Biochemist: The target is a DUF4440 domain-containing protein from Rhodococcus, and the site lies mainly on its N-terminal helix and a nearby strand.

The target sequence is: MSGLCTDIRGFERERYQAMQTGDVTALDQLLSEHLLYTHSHGGRDTKQDYLGALNRGEVSYETLSHTTDTHDAVADAVILTGTMAATVRRADGIRQVRSVTSSVWVKEDDEHWRLRIFHATSV

The starting nanobody is: QVQLVESGGGLVQAGGSLRLSCAASGSTSDIFRMGWYRQAPGKQRELVAAILSSGQIYYADSVKGRFTLSRDNAKNTVYLQMNSLKPEDTAVYYCNVNSLGRYWGQGTQVTVSS

The predicted pose of the binder on its target:
Amino acid sequence: MSGLCTDIRGFERERYQAMQTGDVTALDQLLSEHLLYTHSHGGRDTKQDYLGALNRGEVSYETLSHTTDTHDAVADAVILTGTMAATVRRADGIRQVRSVTSSVWVKEDDEHWRLRIFHATSV
Amino acid sequence: QVQLVESGGGLVQAGGSLRLSCAASGSTSDIFRMGWYRQAPGKQRELVAAILSSGQIYYADSVKGRFTLSRDNAKNTVYLQMNSLKPEDTAVYYCNVNSLGRYWGQGTQVTVSS
Repeated sequence: MSGLCTDIRGFERERYQAMQTGDVTALDQLLSEHLLYTHSHGGRDTKQDYLGALNRGEVSYETLSHTTDTHDAVADAVILTGTMAATVRRADGIRQVRSVTSSVWVKEDDEHWRLRIFHATSV
Repeated sequence: QVQLVESGGGLVQAGGSLRLSCAASGSTSDIFRMGWYRQAPGKQRELVAAILSSGQIYYADSVKGRFTLSRDNAKNTVYLQMNSLKPEDTAVYYCNVNSLGRYWGQGTQVTVSS
């Protein structure tokens, strides 16, 4: 596994850890201002939408497990595929999520890598 | 758990040099980034330098050309060589692993006198 792919798998792992703990400050550092986050049910969030919901306690992850199955580095992007399983608490109840995922990390102008696209599909 | 041991701080005159070291131990297999932050009194903690598994190194603009970060992968240790020190470099320097700042050392004081 290349050093770059090790780094990006590391960032992805930290992103999931921050989601699990509701660590909005950590997520703010990892997420692109241009993030498009597609949930397994089809809903789409900007970075502001996603972090806002977490910060206000409107969404929390009671459990979360994930895999990173493949990685592919292309130019200034790294594409990860994997899985996510979670128990998600919302105001209207608890949901069990099981999905296959794609994540696109990009190297931004400040030389930092950030998540630009996340897409989950229910399985 | 990760334990971080910092050393090498001290008092030095402006223009002088110091070398900081930070050794990581414990559950180190997931470490992909090691680096240094600093915090001056009344200021927010800021990144000084960090090295990734890829070998990419980040430096704050204020230290480029004066500080050099290096890593000994066999020892999970990073070294910060600080040259041409200025009074504005005075701060507590913290070792940190990974990108989120979850594991911090206790800090080592660097004081640069004019």

How do they meet?

Structural biologist: Numbering each chain sequentially, the binder's CDR1 lays Phe32 on the helix, CDR2 hydrogen-bonds to target Asp7 and Glu111, and CDR3 reaches target Glu14. All structures and binding changes here are computed, with no measurement to confirm them.

Biochemist: Is binding lost with S53R in CDR2?

Structural biologist: Yes, predicted binding declines sharply. Binder Ser53 rests against target Thr6 and hydrogen-bonds through its backbone to Asp7. The variant has no reliable pose, perhaps because arginine is too bulky so near the helix.

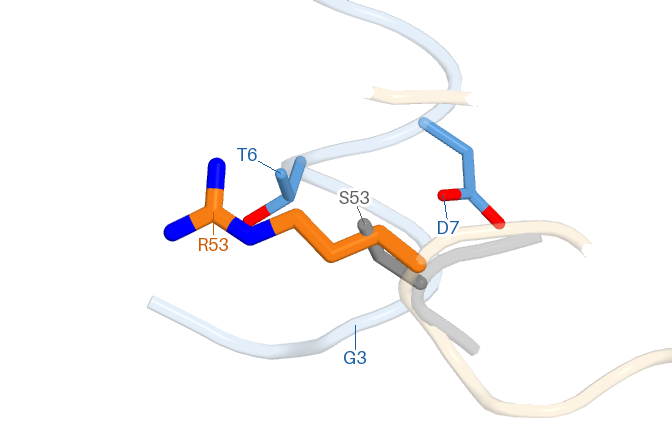
S53R overlaid on the earlier pose, with the old side chain gray, the new one orange, and target Gly3, Thr6 and Asp7 blue. Each close-up shows one of several predicted models, with close polar atoms joined by dashes; a bond that most other predictions lack is treated as absent in the text.

Biochemist: What is your verdict on I57T in CDR2: help, hindrance or neither?

Structural biologist: A predicted help, and this becomes the working design. Threonine is smaller and more polar, but neither residue keeps steady contact with the target, so direct contacts don't explain the gain.

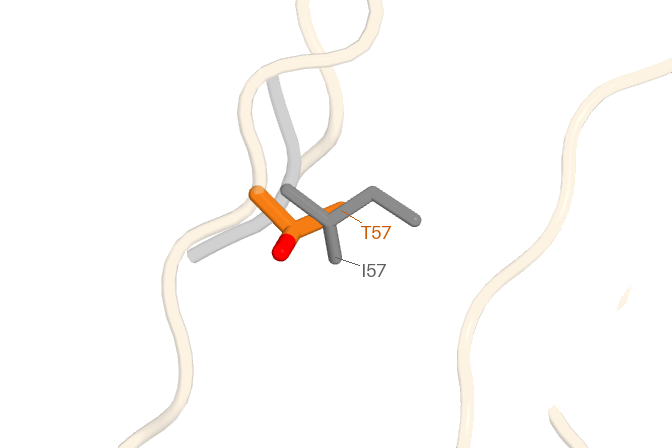
I57T, with no target residue close enough to be drawn.

Biochemist: Does N98K in CDR3 retain, exceed or fall short of the working design's binding?

Structural biologist: It falls far short in the prediction. Binder Asn98 only grazes target Glu14, whereas lysine forms a salt bridge with it. Although some packing appears elsewhere, binder Ser99 loses both hydrogen bonds to Glu14, and binder Asp30 stops leaning on target Arg13. The salt bridge may cost more than it brings.

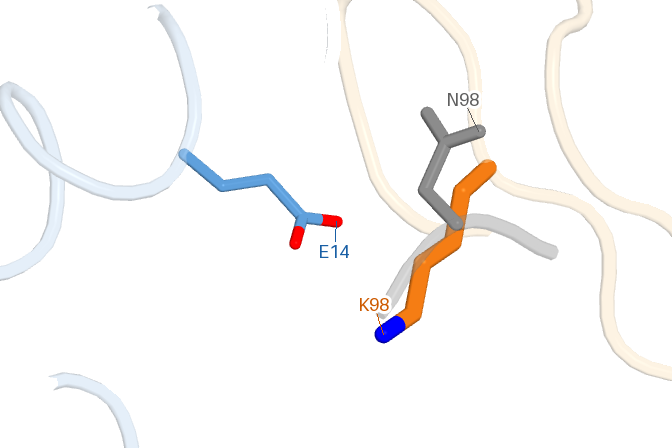
N98K beside target Glu14.

Biochemist: True or false: S54A in CDR2 boosts affinity.

Structural biologist: False; predicted affinity drops steeply. Binder Ser54 touches target Gly3 and hydrogen-bonds to Asp7 through both backbone and side chain. The alanine variant cannot be placed reliably, suggesting that the hydroxyl's bond to the carboxylate matters.

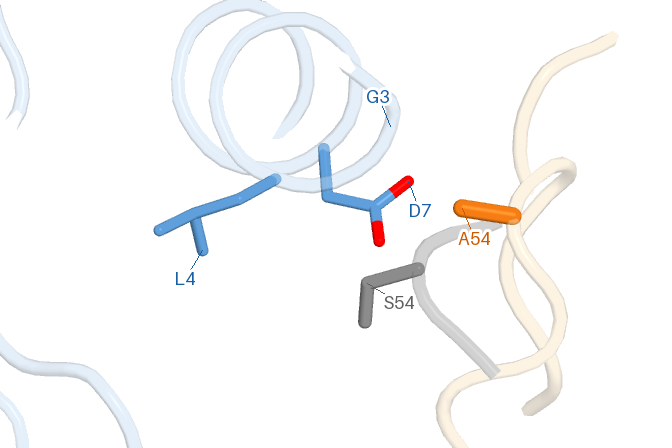
S54A with target Gly3, Leu4 and Asp7.

Biochemist: Is binding lost with N98A?

Structural biologist: No, it's predicted to be roughly preserved, and the working design stays unchanged. Alanine, like asparagine, just brushes target Glu14. Binder Arg33 gains a salt bridge to Glu14, which, with some new packing, may offset losing Ser99's backbone bond there and Asp30's contacts with target Arg13.

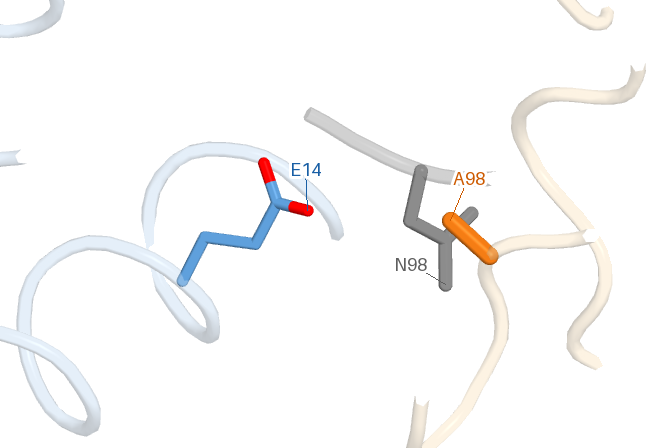
N98A beside target Glu14.

Biochemist: Is F32H in CDR1 a help, a hindrance or neither?

Structural biologist: A large predicted hindrance. Binder Phe32 covers target Asp7, Gly10, Phe11 and Glu14, where glycine's lack of a side chain leaves room for a ring. Histidine yields no dependable pose; its ring is probably too small and polar for this patch.

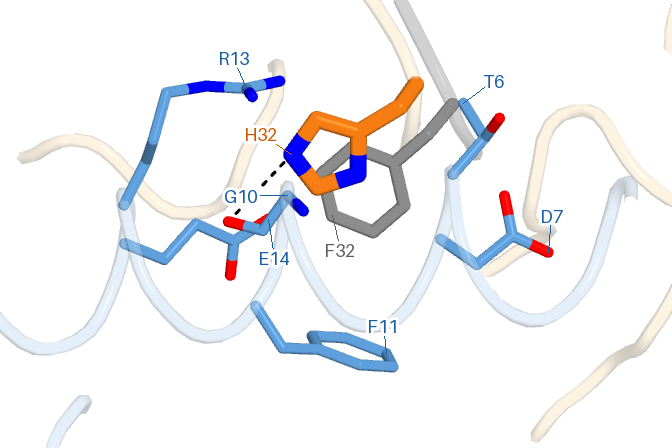
F32H with target Asp7, Gly10, Phe11 and Glu14.

Biochemist: Does L100Y in CDR3 match, exceed or fall short of the working design?

Structural biologist: Its modelled binding falls far short. Binder Leu100 lies against target Glu14 and Gln17, while tyrosine contacts only Ala26. The larger, rigid ring may be unable to settle where leucine does.

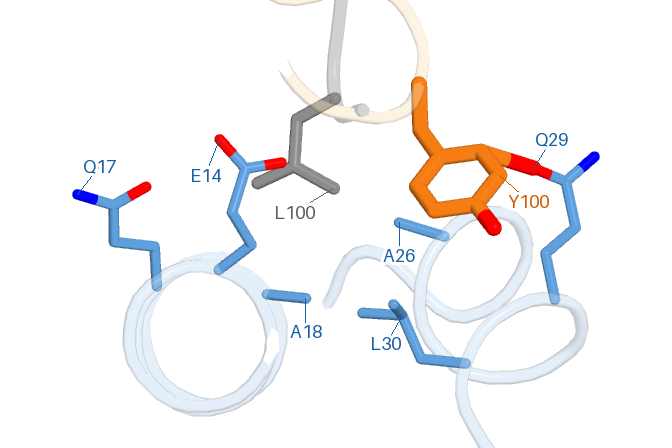
L100Y near target Glu14, Gln17 and Ala26.

Biochemist: True or false: F32R raises affinity.

Structural biologist: False; computed affinity goes far down. The ring spanning target Asp7, Gly10, Phe11 and Glu14 is gone, and no convincing pose remains. Despite the two acids, this patch seems to favor a hydrophobic ring over a positive charge.

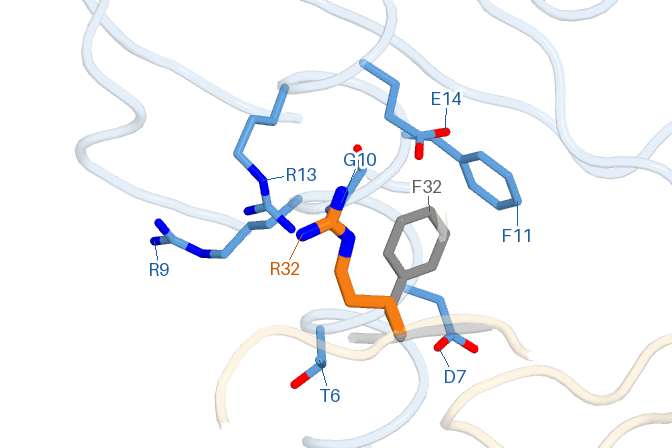
F32R overlaid on the earlier pose, near target Asp7, Gly10, Phe11 and Glu14.

Biochemist: Is binding lost with Y58F in CDR2?

Structural biologist: No, a gain is predicted, and Y58F joins I57T in the working design. Either ring sits against target His112, so that contact needs no hydroxyl. Binder Ser53 gains contact with target Thr6, and Leu100 a backbone hydrogen bond to target Glu14, while Gln56 loses a hydrogen bond to target Trp113. The benefit may come from this resettling.

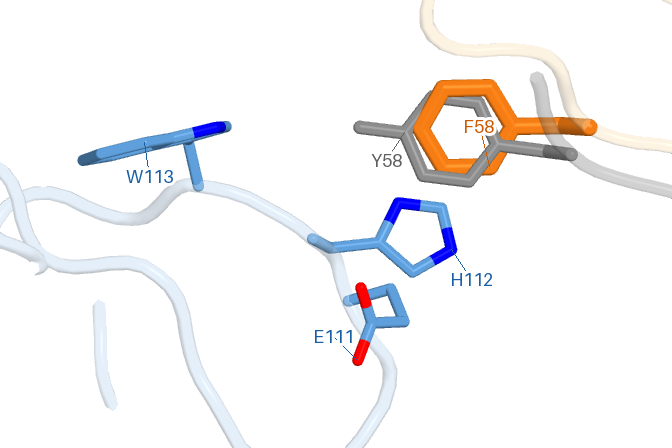
Y58F with target Glu111, His112 and Trp113.

Biochemist: And your verdict on S54A in this new background?

Structural biologist: Again a large predicted hindrance. Serine still touches target Gly3 and bonds twice to Asp7, and alanine again leaves the pose uncertain. That strengthens the case for the hydroxyl.

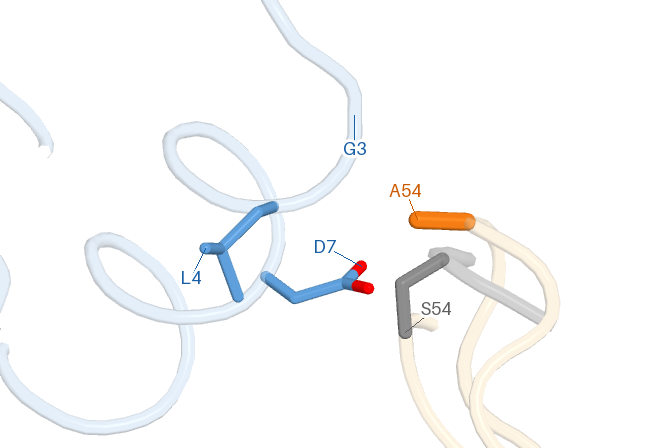
S54A near target Gly3, Leu4 and Asp7.

Biochemist: How does L52R in CDR2 compare with the working design?

Structural biologist: Its expected binding falls far short. Binder Leu52 nestles against target Asp7 and Phe11. Arginine could in principle pair with the aspartate, but no trustworthy pose emerges; it probably cannot reproduce leucine's fit against Phe11.

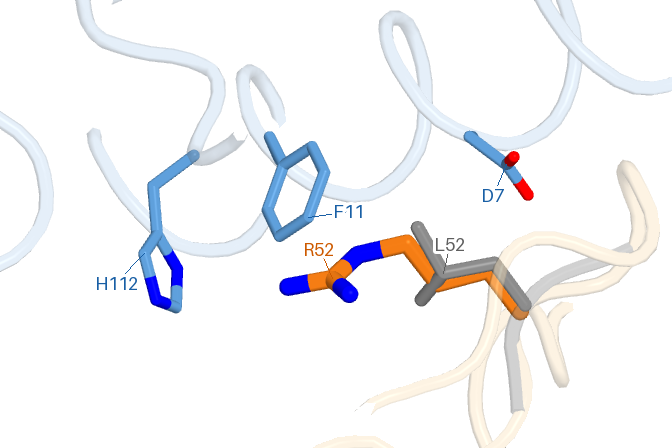
L52R overlaid on the earlier pose, with target Asp7, Phe11 and His112.

Biochemist: True or false: L100I improves affinity.

Structural biologist: False; predicted affinity goes down. Isoleucine keeps leucine's backbone bond to target Glu14 and its packing against Glu14 and Ala26, and even adds Gln17. The contacts don't explain the decline.

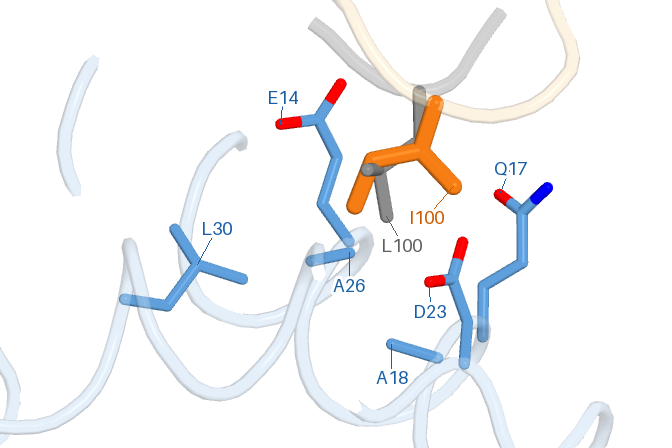
L100I near target Glu14, Gln17 and Ala26.

Biochemist: Does the L52I mutation cost binding?

Structural biologist: Yes, predicted binding declines greatly. Leucine fits against target Asp7 and Phe11, but its isomer gives no settled pose. Isoleucine branches closer to the backbone, so shape seems to matter as well as hydrophobicity.

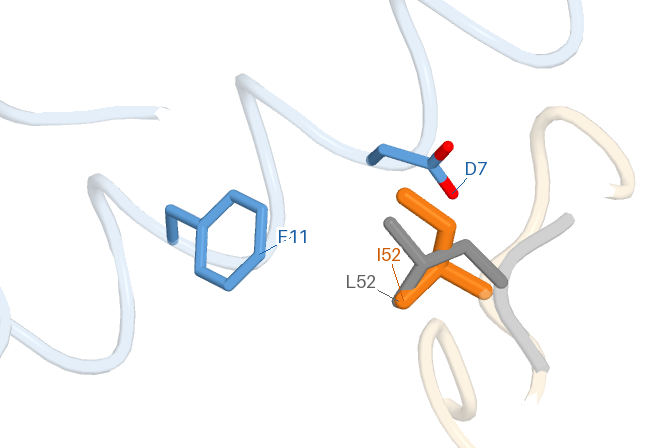
L52I overlaid on the earlier pose, with target Asp7 and Phe11.

Biochemist: Does D30N in CDR1 help, hinder or do neither?

Structural biologist: It hinders modelled binding severely. Binder Asp30 leans on target Arg13 and makes a backbone hydrogen bond to it. Asparagine could offer the same bond, yet the variant has no reliable placement, so the negative charge near arginine may matter.

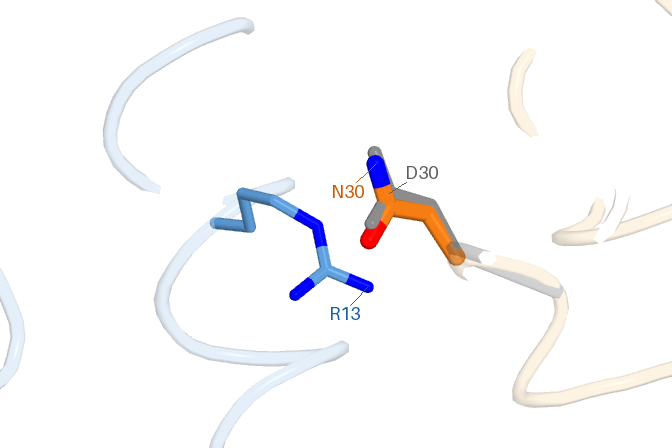
D30N beside target Arg13.

Biochemist: Does Q56E in CDR2 retain, exceed or fall short of the working design's binding?

Structural biologist: It is predicted to fall far short. Binder Gln56 hydrogen-bonds to the backbone of target Glu111, and with glutamate the pose is unresolved. Glutamate lacks the amide's hydrogen-bond donor and may also be repelled by Glu111.

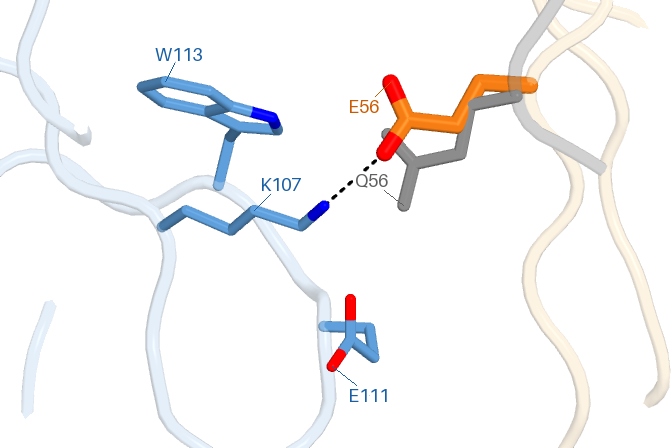
Q56E with target Lys107, Glu111 and Trp113.

Biochemist: True or false: the opposite charge, Q56R, boosts affinity.

Structural biologist: False; computed affinity plunges, again without a dependable pose. Since both charges fare badly, the bond to target Glu111's backbone probably suits a neutral amide of glutamine's length.

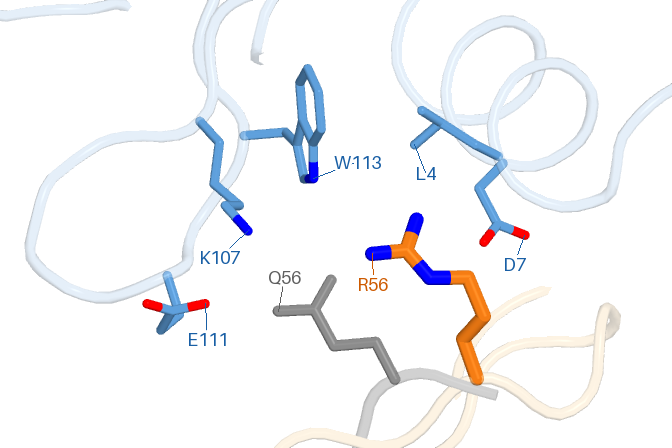
Q56R with target Asp7, Lys107, Glu111 and Trp113.

Biochemist: Which design comes out best overall?

Structural biologist: The one carrying I57T and Y58F. It is predicted to bind far better than the start, with moderate confidence in its interface.

Its sequence is: QVQLVESGGGLVQAGGSLRLSCAASGSTSDIFRMGWYRQAPGKQRELVAAILSSGQTFYADSVKGRFTLSRDNAKNTVYLQMNSLKPEDTAVYYCNVNSLGRYWGQGTQVTVSS

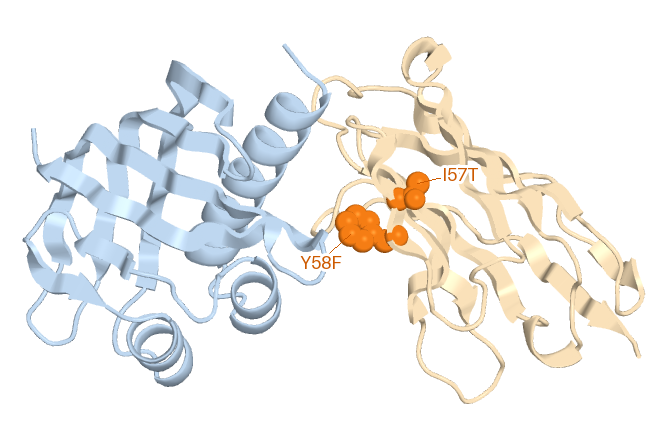
The final complex, with the target pale blue, the binder pale orange, and the I57T and Y58F side chains as orange spheres.

Biochemist: So what does this target want from a binder?

Structural biologist: The predictions favor a hydrophobic center, with the binder's Phe32 ring over target Gly10 and Phe11 and its Leu52 alongside. Around that, they favor precise polar contacts: small Ser53 and hydroxyl-bearing Ser54 at target Asp7, Ser99 at target Glu14, acidic Asp30 by target Arg13, and neutral Gln56 at target Glu111's backbone. At the edges, they prefer Phe58 against target His112, Leu100 against target Glu14 and Ala26, and Thr57, for no evident reason. Binder position 98 tolerates alanine.

They argue against adding charge just because an opposite one lies nearby, since every arginine or lysine introduced fares much worse. They also disfavor removing Ser54's hydroxyl or Asp30's charge, putting a polar ring at position 32, and reshaping Leu52 or Leu100, even to isoleucine.